Designing a nanobody against a Corynebacterium N-acetyltransferase

The target is an N-acetyltransferase from Corynebacterium, possibly a single domain of it: MTLVDKKNNDVSVSRNEAESRYEITYADAAKPAGFAEYLINDNDRIFYHTEIDDQFGGRGLASILVGEALKDTFPSGQVVVGLCPFVKGHVEKKGYDGAYRDGTKDDMAFIREMKR

The starting nanobody, numbered sequentially along its chain: QVKLEESGGGLVQAGGSLRLSCAASGSVDDNYFVGWFRQAPGKEREFVADIYLGLGTTYYADSVKGRFTIYRDNYKNTVYLQMNSLKPEDTAVYYCNALHISSTPGYWGQGTQVTVSS

Modelled complex:
Amino acid sequence: MTLVDKKNNDVSVSRNEAESRYEITYADAAKPAGFAEYLINDNDRIFYHTEIDDQFGGRGLASILVGEALKDTFPSGQVVVGLCPFVKGHVEKKGYDGAYRDGTKDDMAFIREMKR
Amino acid sequence: QVKLEESGGGLVQAGGSLRLSCAASGSVDDNYFVGWFRQAPGKEREFVADIYLGLGTTYYADSVKGRFTIYRDNYKNTVYLQMNSLKPEDTAVYYCNALHISSTPGYWGQGTQVTVSS
Repeated sequence: MTLVDKKNNDVSVSRNEAESRYEITYADAAKPAGFAEYLINDNDRIFYHTEIDDQFGGRGLASILVGEALKDTFPSGQVVVGLCPFVKGHVEKKGYDGAYRDGTKDDMAFIREMKR
Repeated sequence: QVKLEESGGGLVQAGGSLRLSCAASGSVDDNYFVGWFRQAPGKEREFVADIYLGLGTTYYADSVKGRFTIYRDNYKNTVYLQMNSLKPEDTAVYYCNALHISSTPGYWGQGTQVTVSS
């Protein structure tokens, strides 16, 4: 099924492994409209930051992006860790059939250590 | 860009207290860790404490737990380090640091001297 924003414009979601993030991109665009960043710690896929370019706000892009990111993560068997409030909120409202847990202070410390 | 200005350092007797301030300007928002490192003469710079602004979560080095408290001003882009029960071994230059959760490297202040006399 074709992915569309609230204004019925075509979008796609892809995983950029080199940048460790999922990206949402309009069909004609050269650059992503937004992204969901993650880091992997053992079997945990820790989603720590979700961002949509301000010019594309209010179009449902973050929900599409996170929904597709979780669909892509499901077959890996990894635990989705909702450190980012958008991912946590998405799972709370829409559910997720895979393994999930809320992020903790220790997960945030791991992100900080990897960014240092 | 991010600019950090520390203040509140000085000379204090052992057992005393000081409060350091780090005023952040520029693009600092809720996606940053803001906090403090310190460096004594002849030693490596070491972590003291920081706070993740988005959630208010705080982190402390073991050597300062129970004595130091980090917190933010809700109305200003300022992070404070309340240092109680100071010891001579707390003597160091204290540096403010700001680190965005998405990017590296972080930003550093110029430092403020804290000297604890015995």

Every structure and binding outcome here is a computer prediction, and none has been measured experimentally.

We begin with leucine in place of Ser102, in the binder's CDR3. The change is predicted to destabilize the complex greatly, and no reliable pose emerges. Serine hydrogen-bonds to the target's Glu37 and lies against His49. Leucine cannot make that bond and probably brings too much bulk to a polar spot. We keep the starting design as the parent.

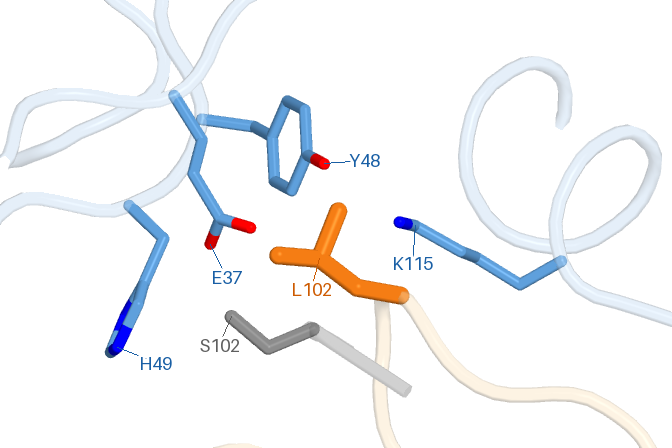
Leucine in place of Ser102, laid onto the parent's pose, with the old side chain gray, the new one orange and the target's Glu37, Tyr48, His49 and Lys115 blue. Here and below, any dashes link polar atoms that lie close in one sampled model; the text follows the consensus of the predictions, so the two can differ.

Round two puts methionine in place of Thr57, in CDR2, and the modelled interaction gets stronger. Threonine rests only on the target's Lys105, while the longer, flexible methionine also reaches Leu83, Thr104 and Met108. The binder's Ser102 gains a hydrogen bond to the target's His49, although its Thr58 and Tyr59 give up contacts. The wider nonpolar coverage seems to outweigh those losses, and this becomes the parent.

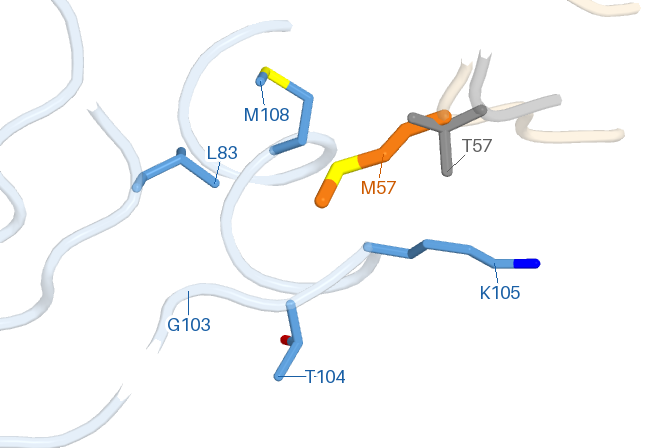
Methionine in place of Thr57, beside the target's Leu83, Thr104, Lys105 and Met108.

Next come two CDR3 changes, phenylalanine in place of Ile101 and tryptophan in place of Thr104. The pair is far inferior by the score, with no dependable pose. In the parent, Ile101 nestles among the target's Tyr48, His49, Met108 and Ile111, and the binder's Thr104 leans on Lys115. Either ring might be too large, but we cannot tell which, and both are dropped.

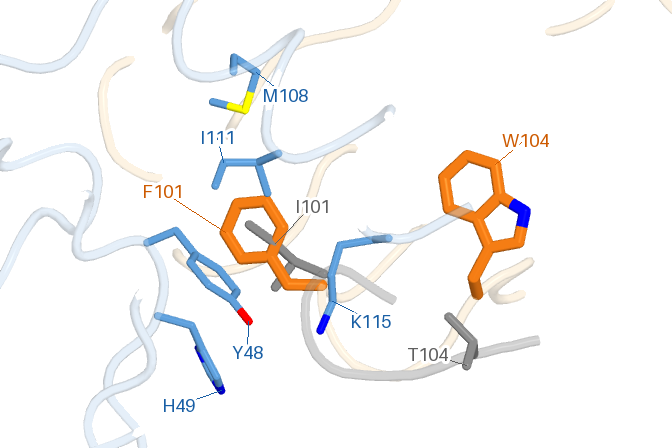
Phenylalanine in place of Ile101 and tryptophan in place of Thr104, near the target's Tyr48, His49, Met108, Ile111 and Lys115.

With arginine in place of Asn31, in CDR1, the modelled interaction gets much weaker. Both side chains touch the target's His49, so the local contact explains little. Elsewhere the binder gains hydrogen bonds to Lys105, but its Asp50 loses a salt bridge to Arg116, its Met57 leaves Leu83 and its Leu99 leaves Lys115. The binder may be shifting unfavorably, and asparagine stays.

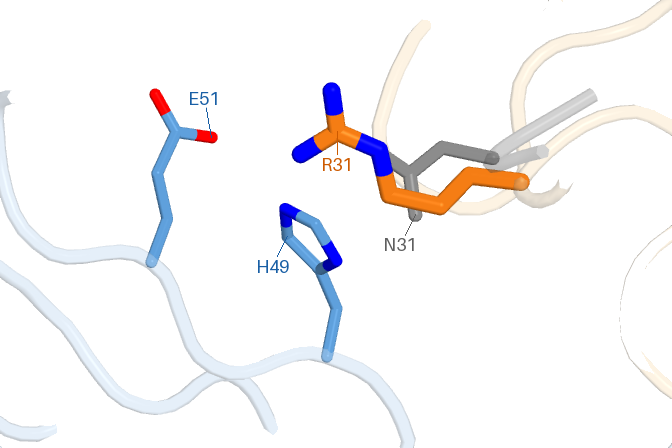
Arginine in place of Asn31, with the target's His49 and Glu51.

Round five tries phenylalanine in place of Leu55, in CDR2, which is predicted to destabilize the complex. Leucine only grazes the target's Leu83, Pro85 and Met108, and the ring settles against them. But the binder's Ile101 loses Met108, and its Ser102 loses the hydrogen bond to His49. Closer packing here apparently costs more in CDR3 than it earns, so we keep leucine.

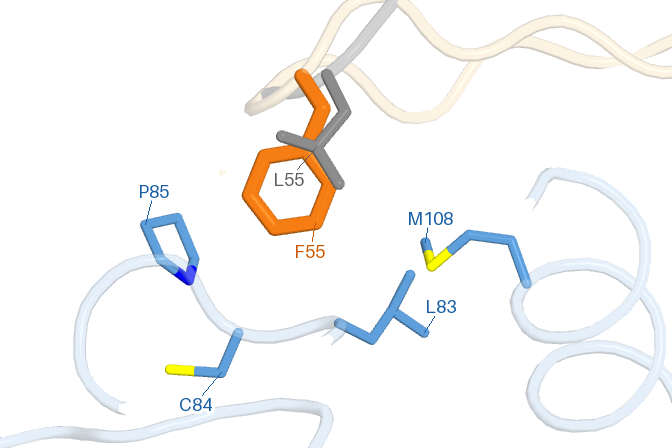
Phenylalanine in place of Leu55, next to the target's Leu83, Pro85 and Met108.

Now take leucine in place of Phe33, in CDR1. This is far inferior by the score and yields no trustworthy pose. The parent's ring lies against the target's Met108 and Arg112. An aromatic face suits both methionine and the flat, charged end of arginine, and leucine presumably cannot substitute for it. The parent stands.

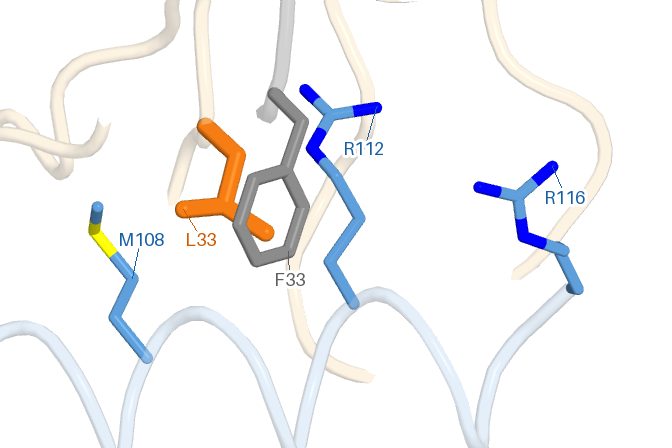
Leucine in place of Phe33, with the target's Met108, Arg112 and Arg116.

Round seven combines phenylalanine in place of Leu55 with valine in place of Leu99, in CDR3. The modelled interaction becomes much weaker. The ring now sits only on the target's Pro85, and the binder's Ile101 again loses Met108. Valine keeps leucine's contacts with the target's Lys115 and Arg116, yet the pair fares worse than phenylalanine alone, suggesting that valine adds to the cost. Neither is kept.

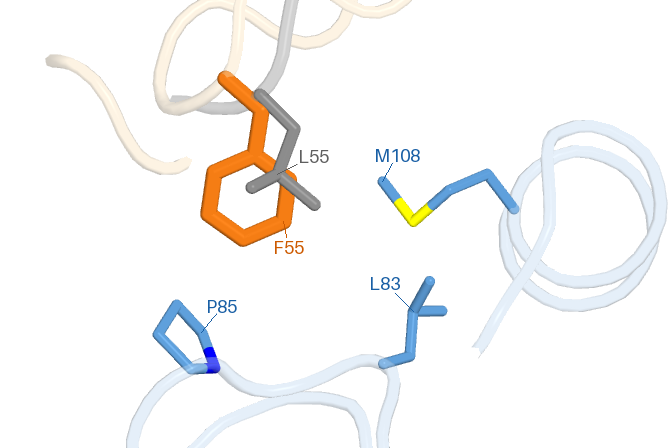
Phenylalanine in place of Leu55, near the target's Leu83, Pro85 and Met108.

Glycine in place of Phe33 is predicted to destabilize the complex severely, and the binder finds no convincing pose. With no side chain, nothing remains to cover the target's Met108 and Arg112. Taken with the leucine result, this suggests that the ring is an anchor, and we retain it.

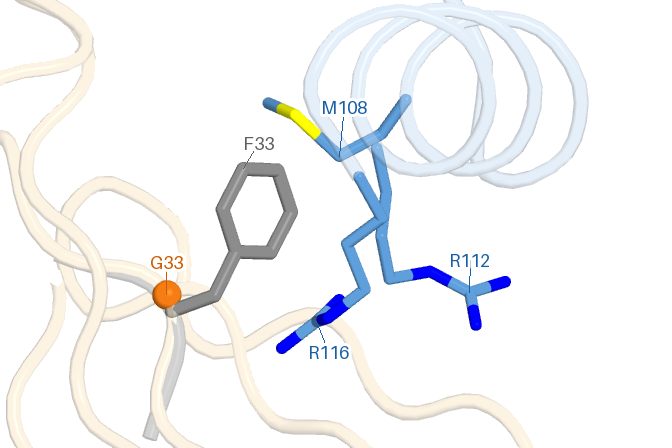
Glycine in place of Phe33, laid onto the parent's pose beside the target's Met108, Arg112 and Arg116.

In round nine we have aspartate in place of Ser102, which is far inferior by the score. The parent's serine hydrogen-bonds to the target's Glu37 and His49, whereas the variant has no reliable pose. Aspartate would set a negative charge beside that glutamate. Since leucine also fares badly, the site appears to prefer a small, neutral hydrogen-bond donor, and serine stays.

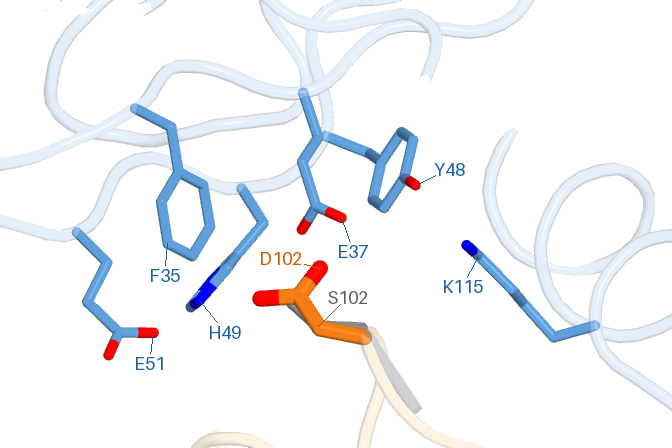
Aspartate in place of Ser102, laid onto the parent's pose near the target's Glu37, Tyr48, His49 and Glu51.

Then we try isoleucine in place of Leu99 together with leucine in place of Ile101. The modelled interaction weakens sharply, and the pose becomes uncertain. The original residues pack against the target's Lys115 and Arg116 and its Tyr48 patch, respectively. Only the branching of the side chains changes, so shape probably matters, though we cannot say at which position. The parent is unchanged.

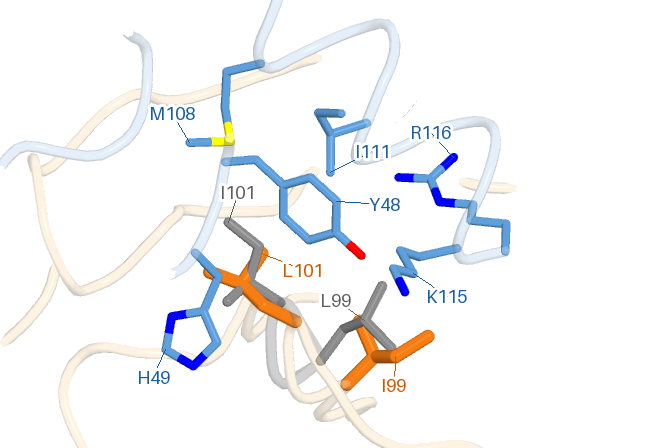
Isoleucine in place of Leu99 and leucine in place of Ile101, among the target's Tyr48, His49, Met108, Ile111, Lys115 and Arg116.

Round eleven pairs glutamine in place of Asp50, in CDR2, with tryptophan in place of Ile101. This is predicted to destabilize the complex heavily, leaving no credible pose. Glutamine lacks the charge behind aspartate's salt bridges to the target's Arg112 and Arg116, and tryptophan may overfill the space by Tyr48 and His49. Either could be responsible, and both are set aside.

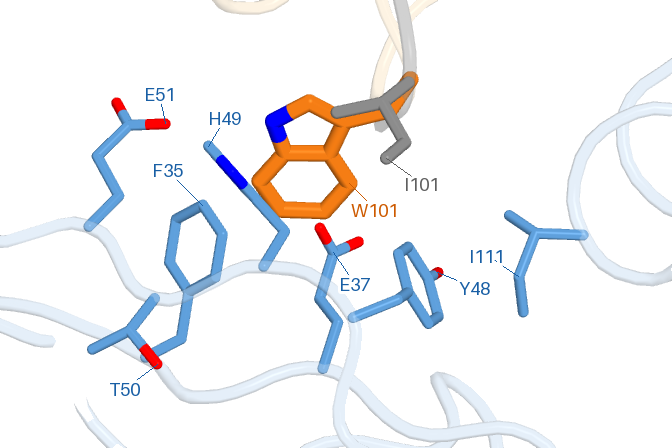
Tryptophan in place of Ile101, laid onto the parent's pose near the target's Phe35, Glu37, Tyr48, His49 and Ile111.

Next, in CDR3, we put aspartate in place of Asn97 and glutamine in place of Leu99. The result is superior by the score. Position 97 trades a hydrogen bond to the target's Arg116 for a salt bridge to Arg112. Glutamine leaves Arg116 but still packs against Lys115, and it hydrogen-bonds to that residue's backbone and to Arg112. The backbone of the binder's Ile101 also bonds to Lys115. The target's Arg116 loses its bridge to Asp50, and some packing on Ile111 and Arg112 goes too. Polar partners seem to suit this basic stretch, though the credit is shared, and both changes enter the parent.

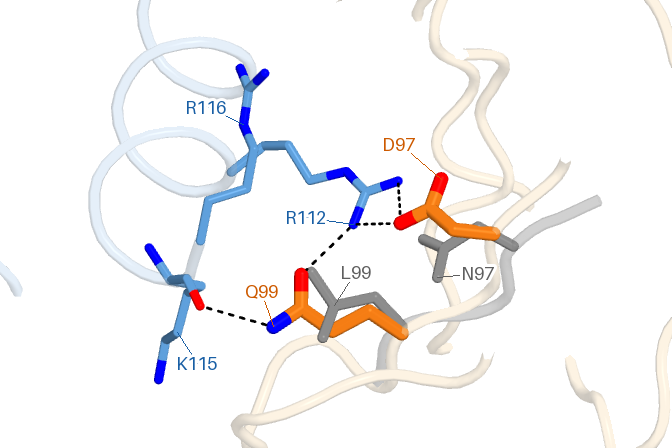
Aspartate in place of Asn97 and glutamine in place of Leu99, with the target's Arg112, Lys115 and Arg116.

With tryptophan in place of Thr58, in CDR2, the modelled interaction is far weaker. Threonine just brushes the target's Lys105, and tryptophan packs against it with no evident loss elsewhere. The contacts do not explain this result. We stay with threonine.

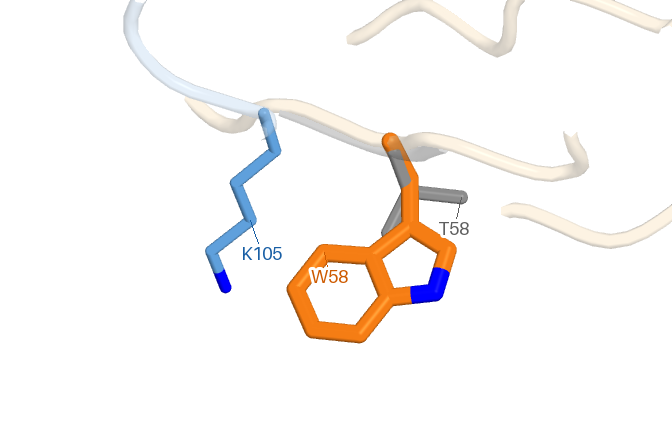
Tryptophan in place of Thr58, beside the target's Lys105.

Round fourteen places threonine in place of Asp50, and it is far inferior by the score. Threonine still touches the target's Arg112, but the salt bridge becomes a neutral hydrogen bond. The binder's Gln99 also loses its bond to Arg112, and its Ile101 the backbone bond to Lys115. The charge appears to organize this network, so aspartate remains.

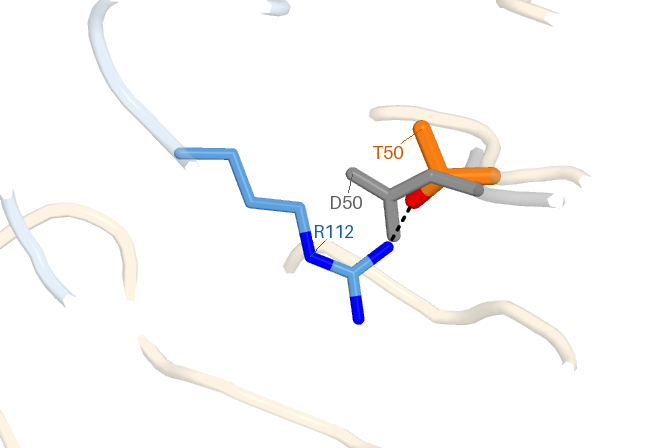
Threonine in place of Asp50, facing the target's Arg112.

Now consider tryptophan in place of Tyr59, in CDR2, which is predicted to stabilize the complex greatly. In the parent, tyrosine packs only against the target's Ala109. The broader indole spans Met108, Ala109 and Arg112, and the binder's Asp50 regains its salt bridge to Arg116. The larger ring likely fits this face of the helix more fully, and it joins the parent.

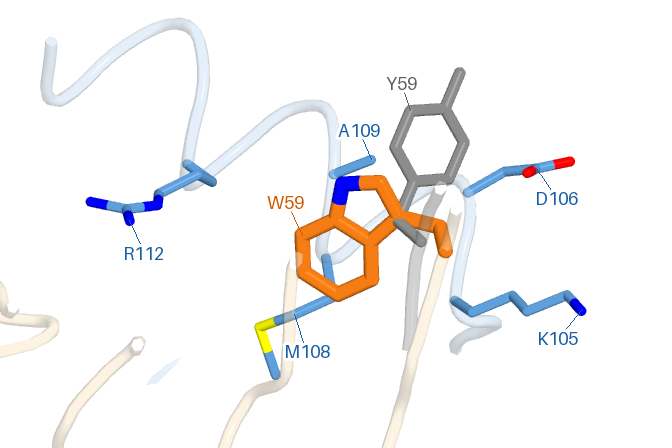
Tryptophan in place of Tyr59, near the target's Lys105, Met108, Ala109 and Arg112.

With leucine in place of Asp97, the modelled interaction weakens substantially. The salt bridge to the target's Arg112 disappears, and leucine finds no lasting partner. The binder's Gln99 also lets go of Arg112, its Phe37 of Arg116 and its Met57 of Leu83. New contacts with the target's Lys105 and His49 do not compensate. This points to a preference for an acid here, and we keep aspartate.

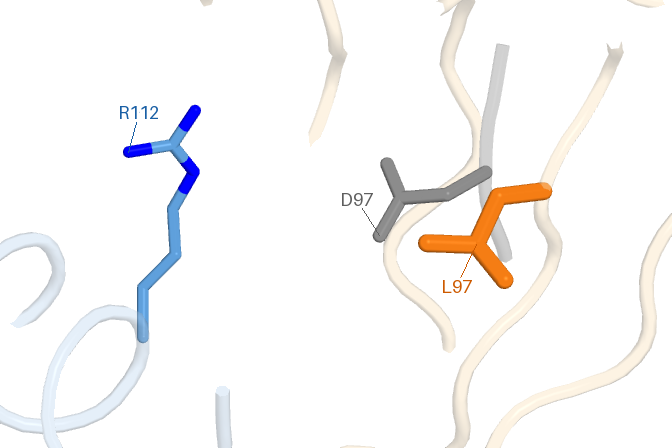
Leucine in place of Asp97, with the target's Arg112.

The best design overall therefore comes from round fifteen and carries Met57, Trp59, Asp97 and Gln99. It is far superior to the start by the score, and its interface is predicted with confidence: QVKLEESGGGLVQAGGSLRLSCAASGSVDDNYFVGWFRQAPGKEREFVADIYLGLGMTWYADSVKGRFTIYRDNYKNTVYLQMNSLKPEDTAVYYCDAQHISSTPGYWGQGTQVTVSS

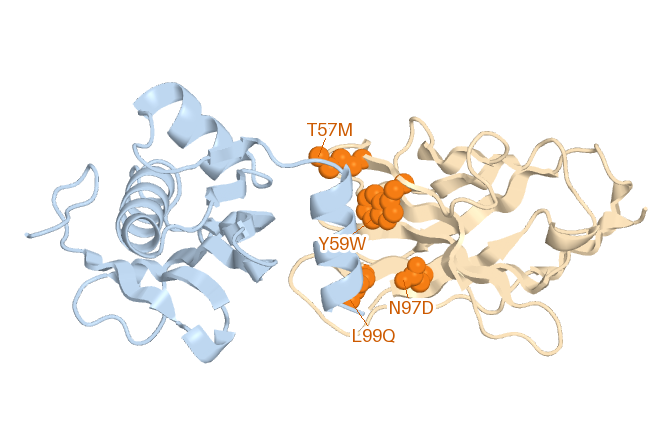
The final complex, with the target pale blue, the binder pale orange and the side chains that differ from the start as orange spheres.

So what does this target want? The predictions favor a binder built around the target's helix from Lys105 to Lys115. At Arg112 and neighboring Arg116, they favor negative charge, supplied by the binder's Asp50 and Asp97, with Gln99 hydrogen-bonding alongside. Over the target's Met108 and Arg112, they favor the aromatic faces of Phe33 and Trp59, while a long, flexible Met57 reaches toward the target's Leu83. By the target's Glu37, they favor a small neutral donor, Ser102. Ile101 is worth retaining against the target's Tyr48 and His49, although its replacements are only tested in pairs.

The predictions argue against removing either aspartate, shrinking Phe33, or putting leucine or an acid at binder position 102. They also disfavor arginine at 31 and large rings at 55 and 58, where closer packing still comes with weaker predicted binding.